# Designing a Minibinder for Acyl Carrier Protein

The site on acyl carrier protein posed a problem of mixed chemistry: exposed leucine, valine and methionine side chains lay among many aspartates and glutamates. A binder had to cover the hydrophobic groups without leaving buried carboxylates short of partners. All structures and outcomes described here were computed, and none was measured.

Target sequence: MSDEIAAKVIKIVAEQLNVDEEEVRPDSSFVDDLGADSLDTVELVMALEEAFGIEIPDEDAEKIQTVQQAIDYIASKLD

Starting binder: RVEAEIERLEERLRELFRGYLRKMTALRREAQANPEIGPEEYARRARRLRAGFAPDNSATKRRLEEAREELRRMRQ

Predicted complex (target, then binder):
């Protein structure tokens, strides 16, 4: 479950931010490490919502700043 | 001073994040409820929404970077 979530998140992040999957690590910051701006981060959040079939409230979305944080959040929502 | 400007700019970026997320979420819901909004129309509207936020977001980000650099110089 968690490994499958991590792999899928990494793929989506790489696609949304137009970077190689090899550059995407769990500790990568979307803004600081992967070149995202605030608008890119919104689009990433929405792509994750669709891919996993979840809804991420605005206050939670603001807190998701790294790949690992996205993985942890999604895992908590999918159980 | 510069510290207060940094806080104001950071809050402005959070406001832009929330505003863009809210409008994009509303567009997605509208498209789900309205079959006339196909993938091409959805993409067109999404691009227009981003274009409406992008200049303000870029300008705010640039000013924040400048203010942070100024603060670093003041603390040397």
């Amino acid at each position: 479950m968690s490994d499958e979530i991590a792999a899928k998140v990494i793929k989506i992040v790489a696609e949304q931010l137009n970077v190689d999957e090899e550059e995407v690590r769990p500790d990568s910051s979307f803004v600081d490490d992967l070149g995202a701006d605030s608008l890119d981060t919104v689009e990433l959040v929405m792509a994750l919502e669709e891919a996993f079939g979840i809804e991420i409230p605005d206050e939670d979305a603001e807190k998701i700043q790294t790949v690992q944080q996205a993985i942890d959040y999604i895992a908590s929502k999918l159980d | 001073r510069v510290e207060a400007e940094i806080e104001r700019l950071e809050e402005r970026l959070r406001e832009l994040f929330r505003g863009y997320l809210r409008k994009m979420t509303a567009l997605r819901r509208e498209a789900q409820a309205n079959p006339e909004i196909g993938p091409e129309e959805y993409a067109r509207r999404a691009r227009r929404l981003r274009a409406g936020f992008a200049p303000d977001n870029s300008a705010t980000k640039r000013r924040l970077e400048e203010a942070r650099e100024e603060l670093r110089r003041m603390r040397q």

The binder met the site with two helices. Each step edited the incumbent, the best design so far, and was compared with it.

## Step 1: F17Y

For F17Y, predicted affinity went sharply down. Binder Phe17, on helix 1, had packed against target Thr41, Val42, Ala61 and Glu62, but the variant could not be placed reliably. Tyrosine adds only a hydroxyl, which may have been costly to fit or bury there.

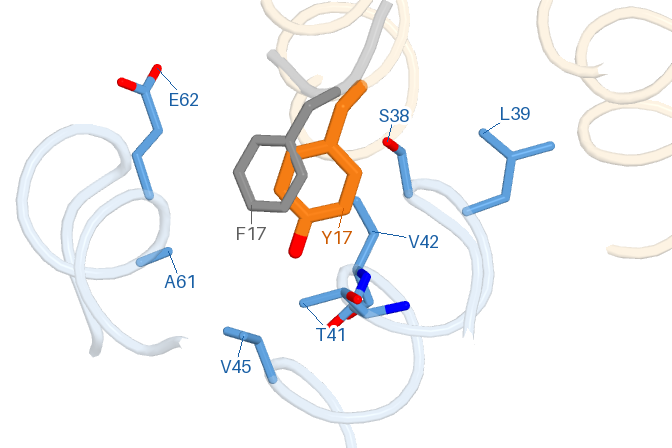
F17Y (old side chain gray, new orange) overlaid on the earlier pose, with target residues including Thr41, Val42, Ala61 and Glu62 in blue. Throughout, dashed lines are the polar contacts of just the one model drawn; some don't hold up in repeat predictions, and the text doesn't count them.

## Step 2: A54K

When A54K was introduced, the modelled complex was far weaker. Binder Ala54, on helix 2, had only grazed target Leu39, yet lysine left no dependable binding geometry. A long, charged chain probably crowded that hydrophobic spot.

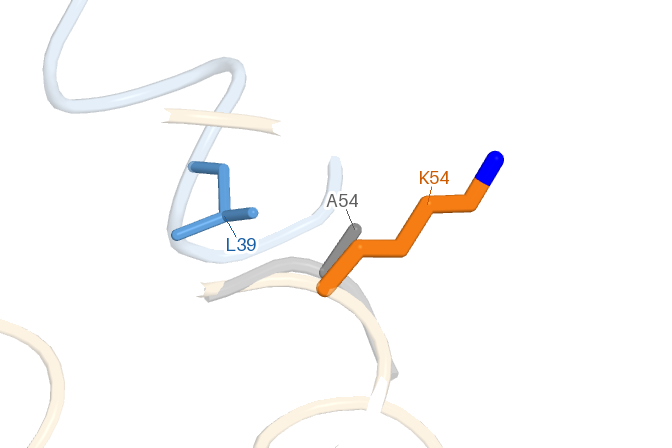
A54K overlaid on the earlier pose, beside target Leu39.

## Step 3: M24V and F53W

The M24V/F53W variant lost much of its predicted affinity. Binder Met24 had rested on target Met46, and binder Phe53 on target Leu39. No convincing complex remained, perhaps because valine was too short or tryptophan too bulky.

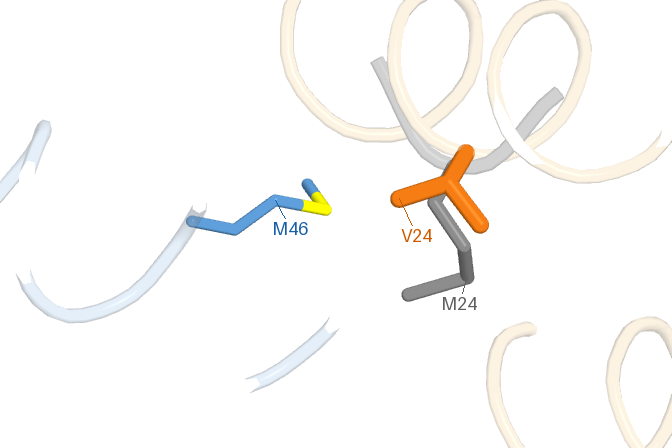
M24V overlaid on the earlier pose, beside target Met46.

## Step 4: M24R

M24R sent computed affinity steeply down. The packing of binder Met24 against target Met46 gave way to an uncertain placement. Together with step 3, this suggested a preference for a flexible, nonpolar side chain.

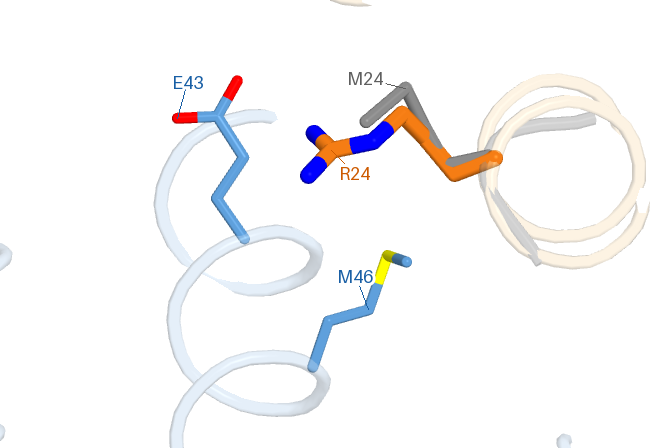
M24R overlaid on the earlier pose, near target Glu43 and Met46.

## Step 5: R1S

With R1S, the predicted complex was far tighter, and this variant became the incumbent. Neither arginine nor serine at the binder's amino terminus touched the target consistently, and a salt bridge from binder Arg29 to target Glu55 disappeared. The contacts did not explain the gain.

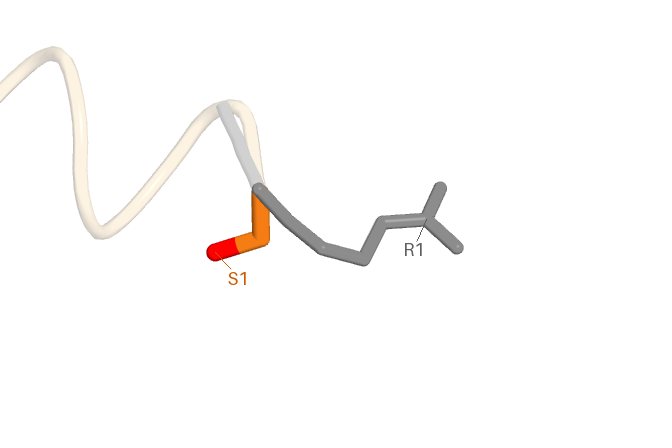
R1S, with the old binder overlaid on the new pose and no target residue near enough to draw.

## Step 6: T25A

The T25A variant suffered a large loss of predicted affinity. Binder Thr25, on helix 1, had merely brushed target Met46, yet the alanine variant found no reliable orientation. So light a contact hardly accounted for the result.

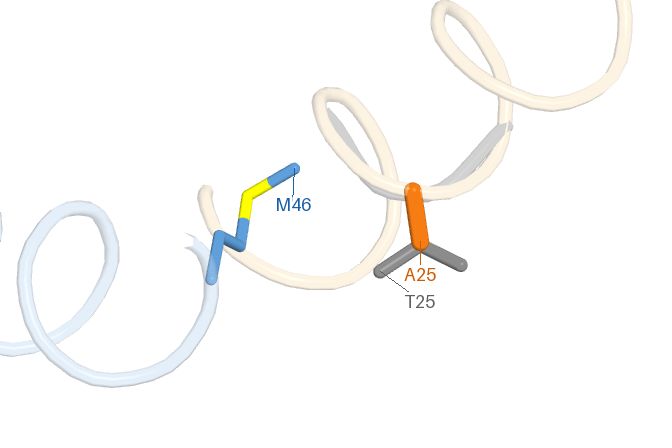
T25A overlaid on the earlier pose, beside target Met46.

## Step 7: L13F

For L13F, expected affinity went down. Binder Leu13 had scarcely reached target Ser38, whereas Phe13 made a backbone hydrogen bond to it. Binder Asn57 gained packing on target Asp37, and binder Arg68 paired with target Asp32, but binder Arg50 lost its salt bridge to Asp37. These mixed changes offered no clear cause.

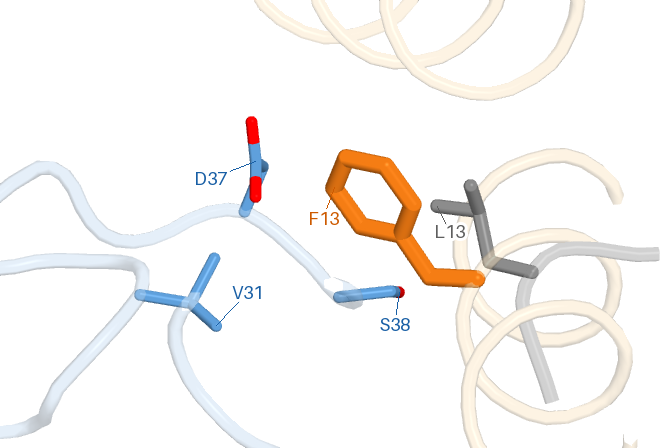
L13F near target Val31, Asp37 and Ser38.

## Step 8: L21K and N57W

When L21K and N57W were introduced, the modelled complex was weaker. Binder Leu21 had packed against target Val42, Met46 and Asp58. Lysine gave up Met46 but packed on target Val42 and Ala61, formed salt bridges with Glu49 and Asp58, and hydrogen-bonded to the Ile56 backbone.

Binder Asn57 had hydrogen-bonded to target Asp37 and touched Leu39; tryptophan covered target Asp37, Ser38 and Leu39 and bonded to Ser38. Binder Phe17 also lost contact with target Thr41. The new polar contacts may not have repaid the lost packing, though neither edit could be blamed alone.

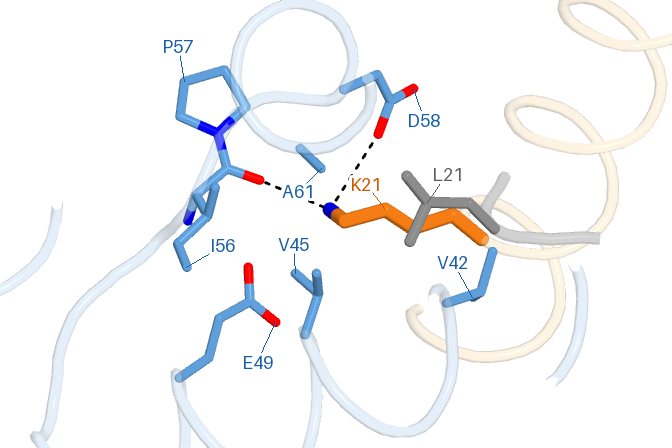
L21K among target Val42, Glu49, Ile56, Asp58 and Ala61.

## Step 9: Y42I and N57T

The Y42I/N57T variant lost predicted affinity heavily. On helix 2, binder Tyr42 had lightly touched target Met46, while binder Asn57 had engaged target Asp37 and Leu39. Both replacements are beta-branched and might have strained the helix, but no trustworthy complex emerged to show a cause.

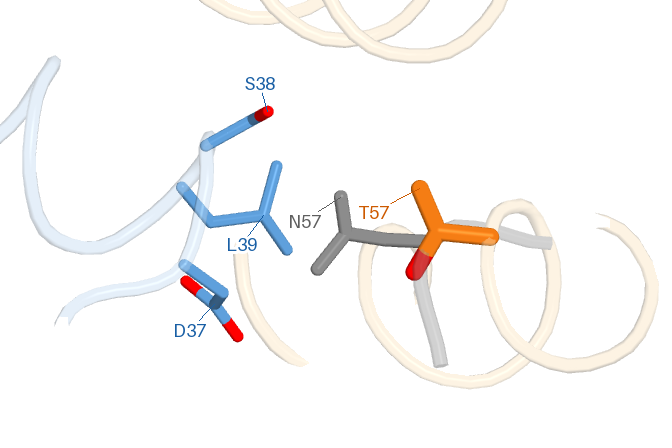
N57T overlaid on the earlier pose, near target Asp37, Ser38 and Leu39.

## Step 10: Y20L and R28K

Y20L with R28K drove computed affinity far down. Binder Tyr20 had packed against target Leu39, Val42 and Glu43 and hydrogen-bonded to Glu43. Binder Arg28 had lain against target Met46, bonded to its backbone and paired with target Glu49. The variant had no well-defined placement, possibly for want of the aromatic ring and hydroxyl, the guanidinium group, or both.

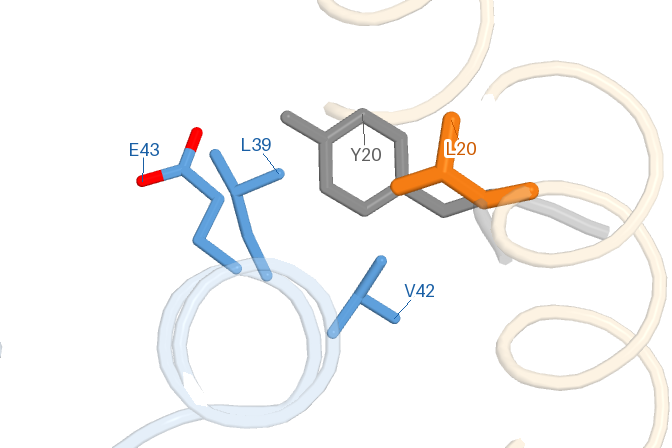
Y20L near target Leu39, Val42 and Glu43.

## Step 11: R50H

Once R50H was introduced, the predicted complex was far weaker. Binder Arg50 had formed salt bridges with target Asp37, Asp40 and Glu43 while leaning on Leu39. Histidine, shorter and mostly neutral, presumably could not serve this acidic cluster, and the binding geometry became uncertain.

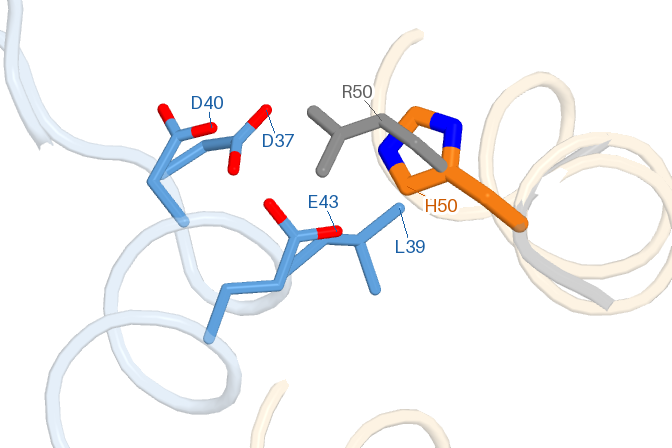
R50H overlaid on the earlier pose, near target Asp37, Leu39, Asp40 and Glu43.

## Step 12: M24W and N57W

The M24W/N57W variant gave up much of its predicted affinity. No reliable arrangement replaced the contacts of binder Met24 with target Met46, or of binder Asn57 with target Asp37 and Leu39. Because Trp57 had allowed a defined complex in step 8, crowding by Trp24 was the likelier, though unproven, cause.

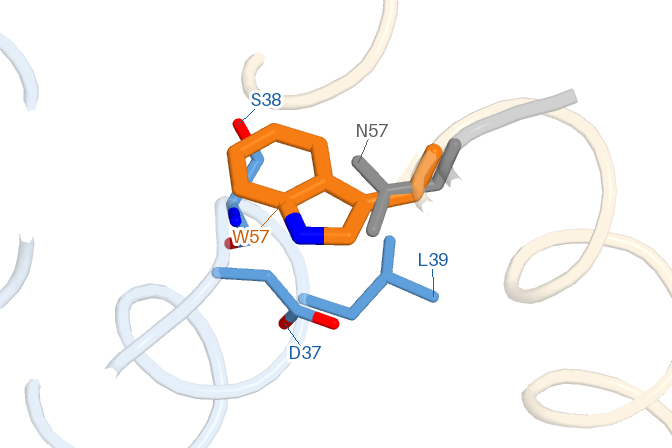
N57W overlaid on the earlier pose, near target Asp37, Ser38 and Leu39.

## Step 13: L13M and R28K

For L13M with R28K, expected affinity was essentially flat, and the incumbent stayed. Unlike leucine, binder Met13 packed on target Ser38 and made a backbone hydrogen bond to it. Binder Lys28 kept the salt bridge to target Glu49 but lost arginine's contacts with Met46. Binder Thr25 gained a hydrogen bond to target Asp58, while target Asp37 gained packing from binder Asn57 and lost its bridge to binder Arg50.

Gains and losses may have cancelled. The tolerance of Lys28 here pointed tentatively to Y20L as the trouble in step 10.

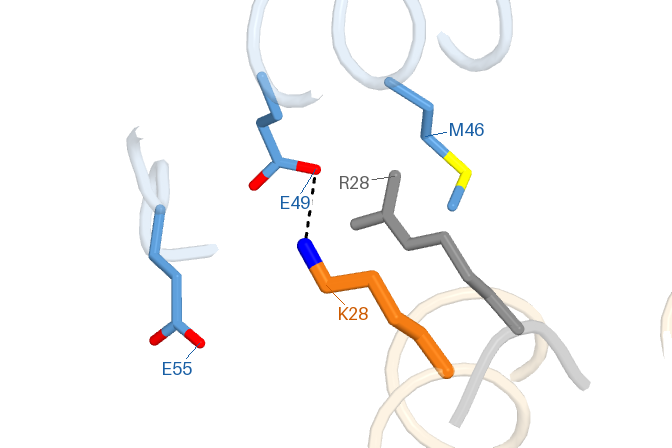
R28K near target Met46, Glu49 and Glu55.

## Step 14: R50K and N57V

When R50K and N57V were introduced, the modelled complex was far weaker, with no settled geometry. Lysine kept the charge of binder Arg50 but may not have spanned target Asp37, Asp40 and Glu43. Valine lacked the amide with which binder Asn57 could bond to Asp37. Either edit could have been responsible.

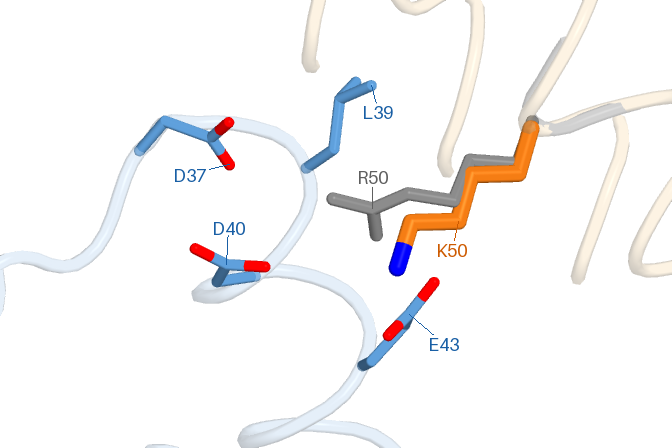
R50K overlaid on the earlier pose, near target Asp37, Leu39, Asp40 and Glu43.

## Step 15: F17L and N57Y

The F17L/N57Y variant showed a steep loss of predicted affinity and could not be positioned confidently. In the incumbent, binder Phe17 had contacted target Ser38, Thr41, Val42, Ala61 and Glu62. Leucine may have underfilled that space, or tyrosine may have fitted poorly beside target Asp37 and Leu39.

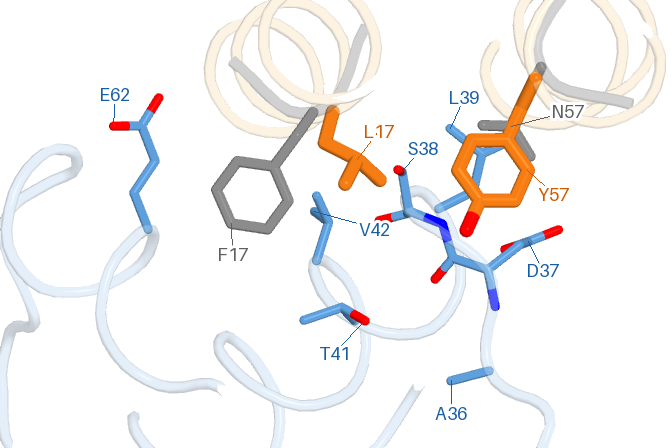
F17L and N57Y overlaid on the earlier pose, near target Asp37, Ser38, Leu39, Thr41, Val42 and Glu62.

## Step 16: L16I and N57E

For L16I with N57E, computed affinity went up, and both edits entered the incumbent. Binder Leu16 had made no lasting contact, whereas Ile16 just reached target Leu39. Binder Glu57 gave up asparagine's hydrogen bond to target Asp37, but packed along Asp37, Ser38 and Leu39 and bonded to both the side chain and backbone of Ser38. These bonds plausibly outweighed repulsion from nearby Asp37, although neither edit was tested alone.

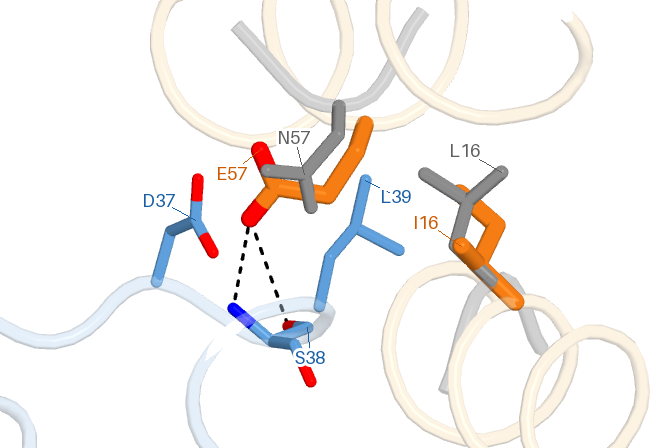
N57E and L16I near target Asp37, Ser38 and Leu39.

## What the target wanted

The best design carried R1S, L16I and N57E. It had a confidently modelled interface and was predicted to bind far better than the start.

Final binder: SVEAEIERLEERLREIFRGYLRKMTALRREAQANPEIGPEEYARRARRLRAGFAPDESATKRRLEEAREELRRMRQ

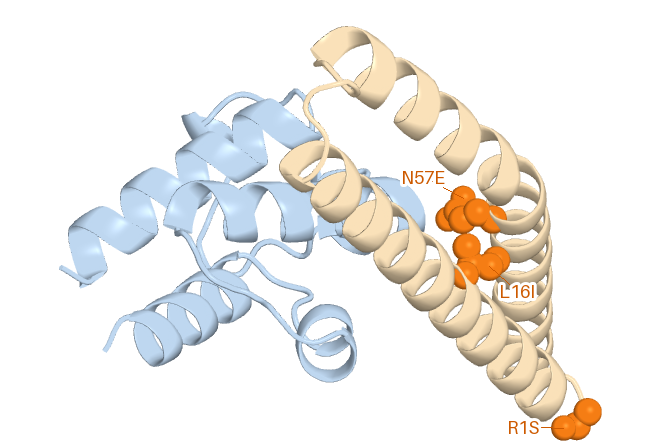
The final complex, with the target pale blue, the binder pale orange and side chains differing from the start as orange spheres.

The predictions favored a hydrophobic center: aromatic binder Phe17, Tyr20 and Phe53 and aliphatic Leu21 and Met24, covering target Leu39, Val42 and Met46. Around it, they favored positive partners for the acids, with binder Arg50 facing target Asp37, Asp40 and Glu43, and binder Arg28 (or possibly lysine) facing target Glu49. Binder Arg18, never varied, paired with target Glu62. They also favored serine at binder position 1 and, alongside Ile16, a glutamate at position 57 accepting hydrogen bonds from target Ser38.

The binder changes they disfavored were a hydroxyl on Phe17, a long positive chain at position 24 or 54, histidine at 50, phenylalanine at 13 and alanine at 25. Even residues that scarcely met the target were not necessarily free to change.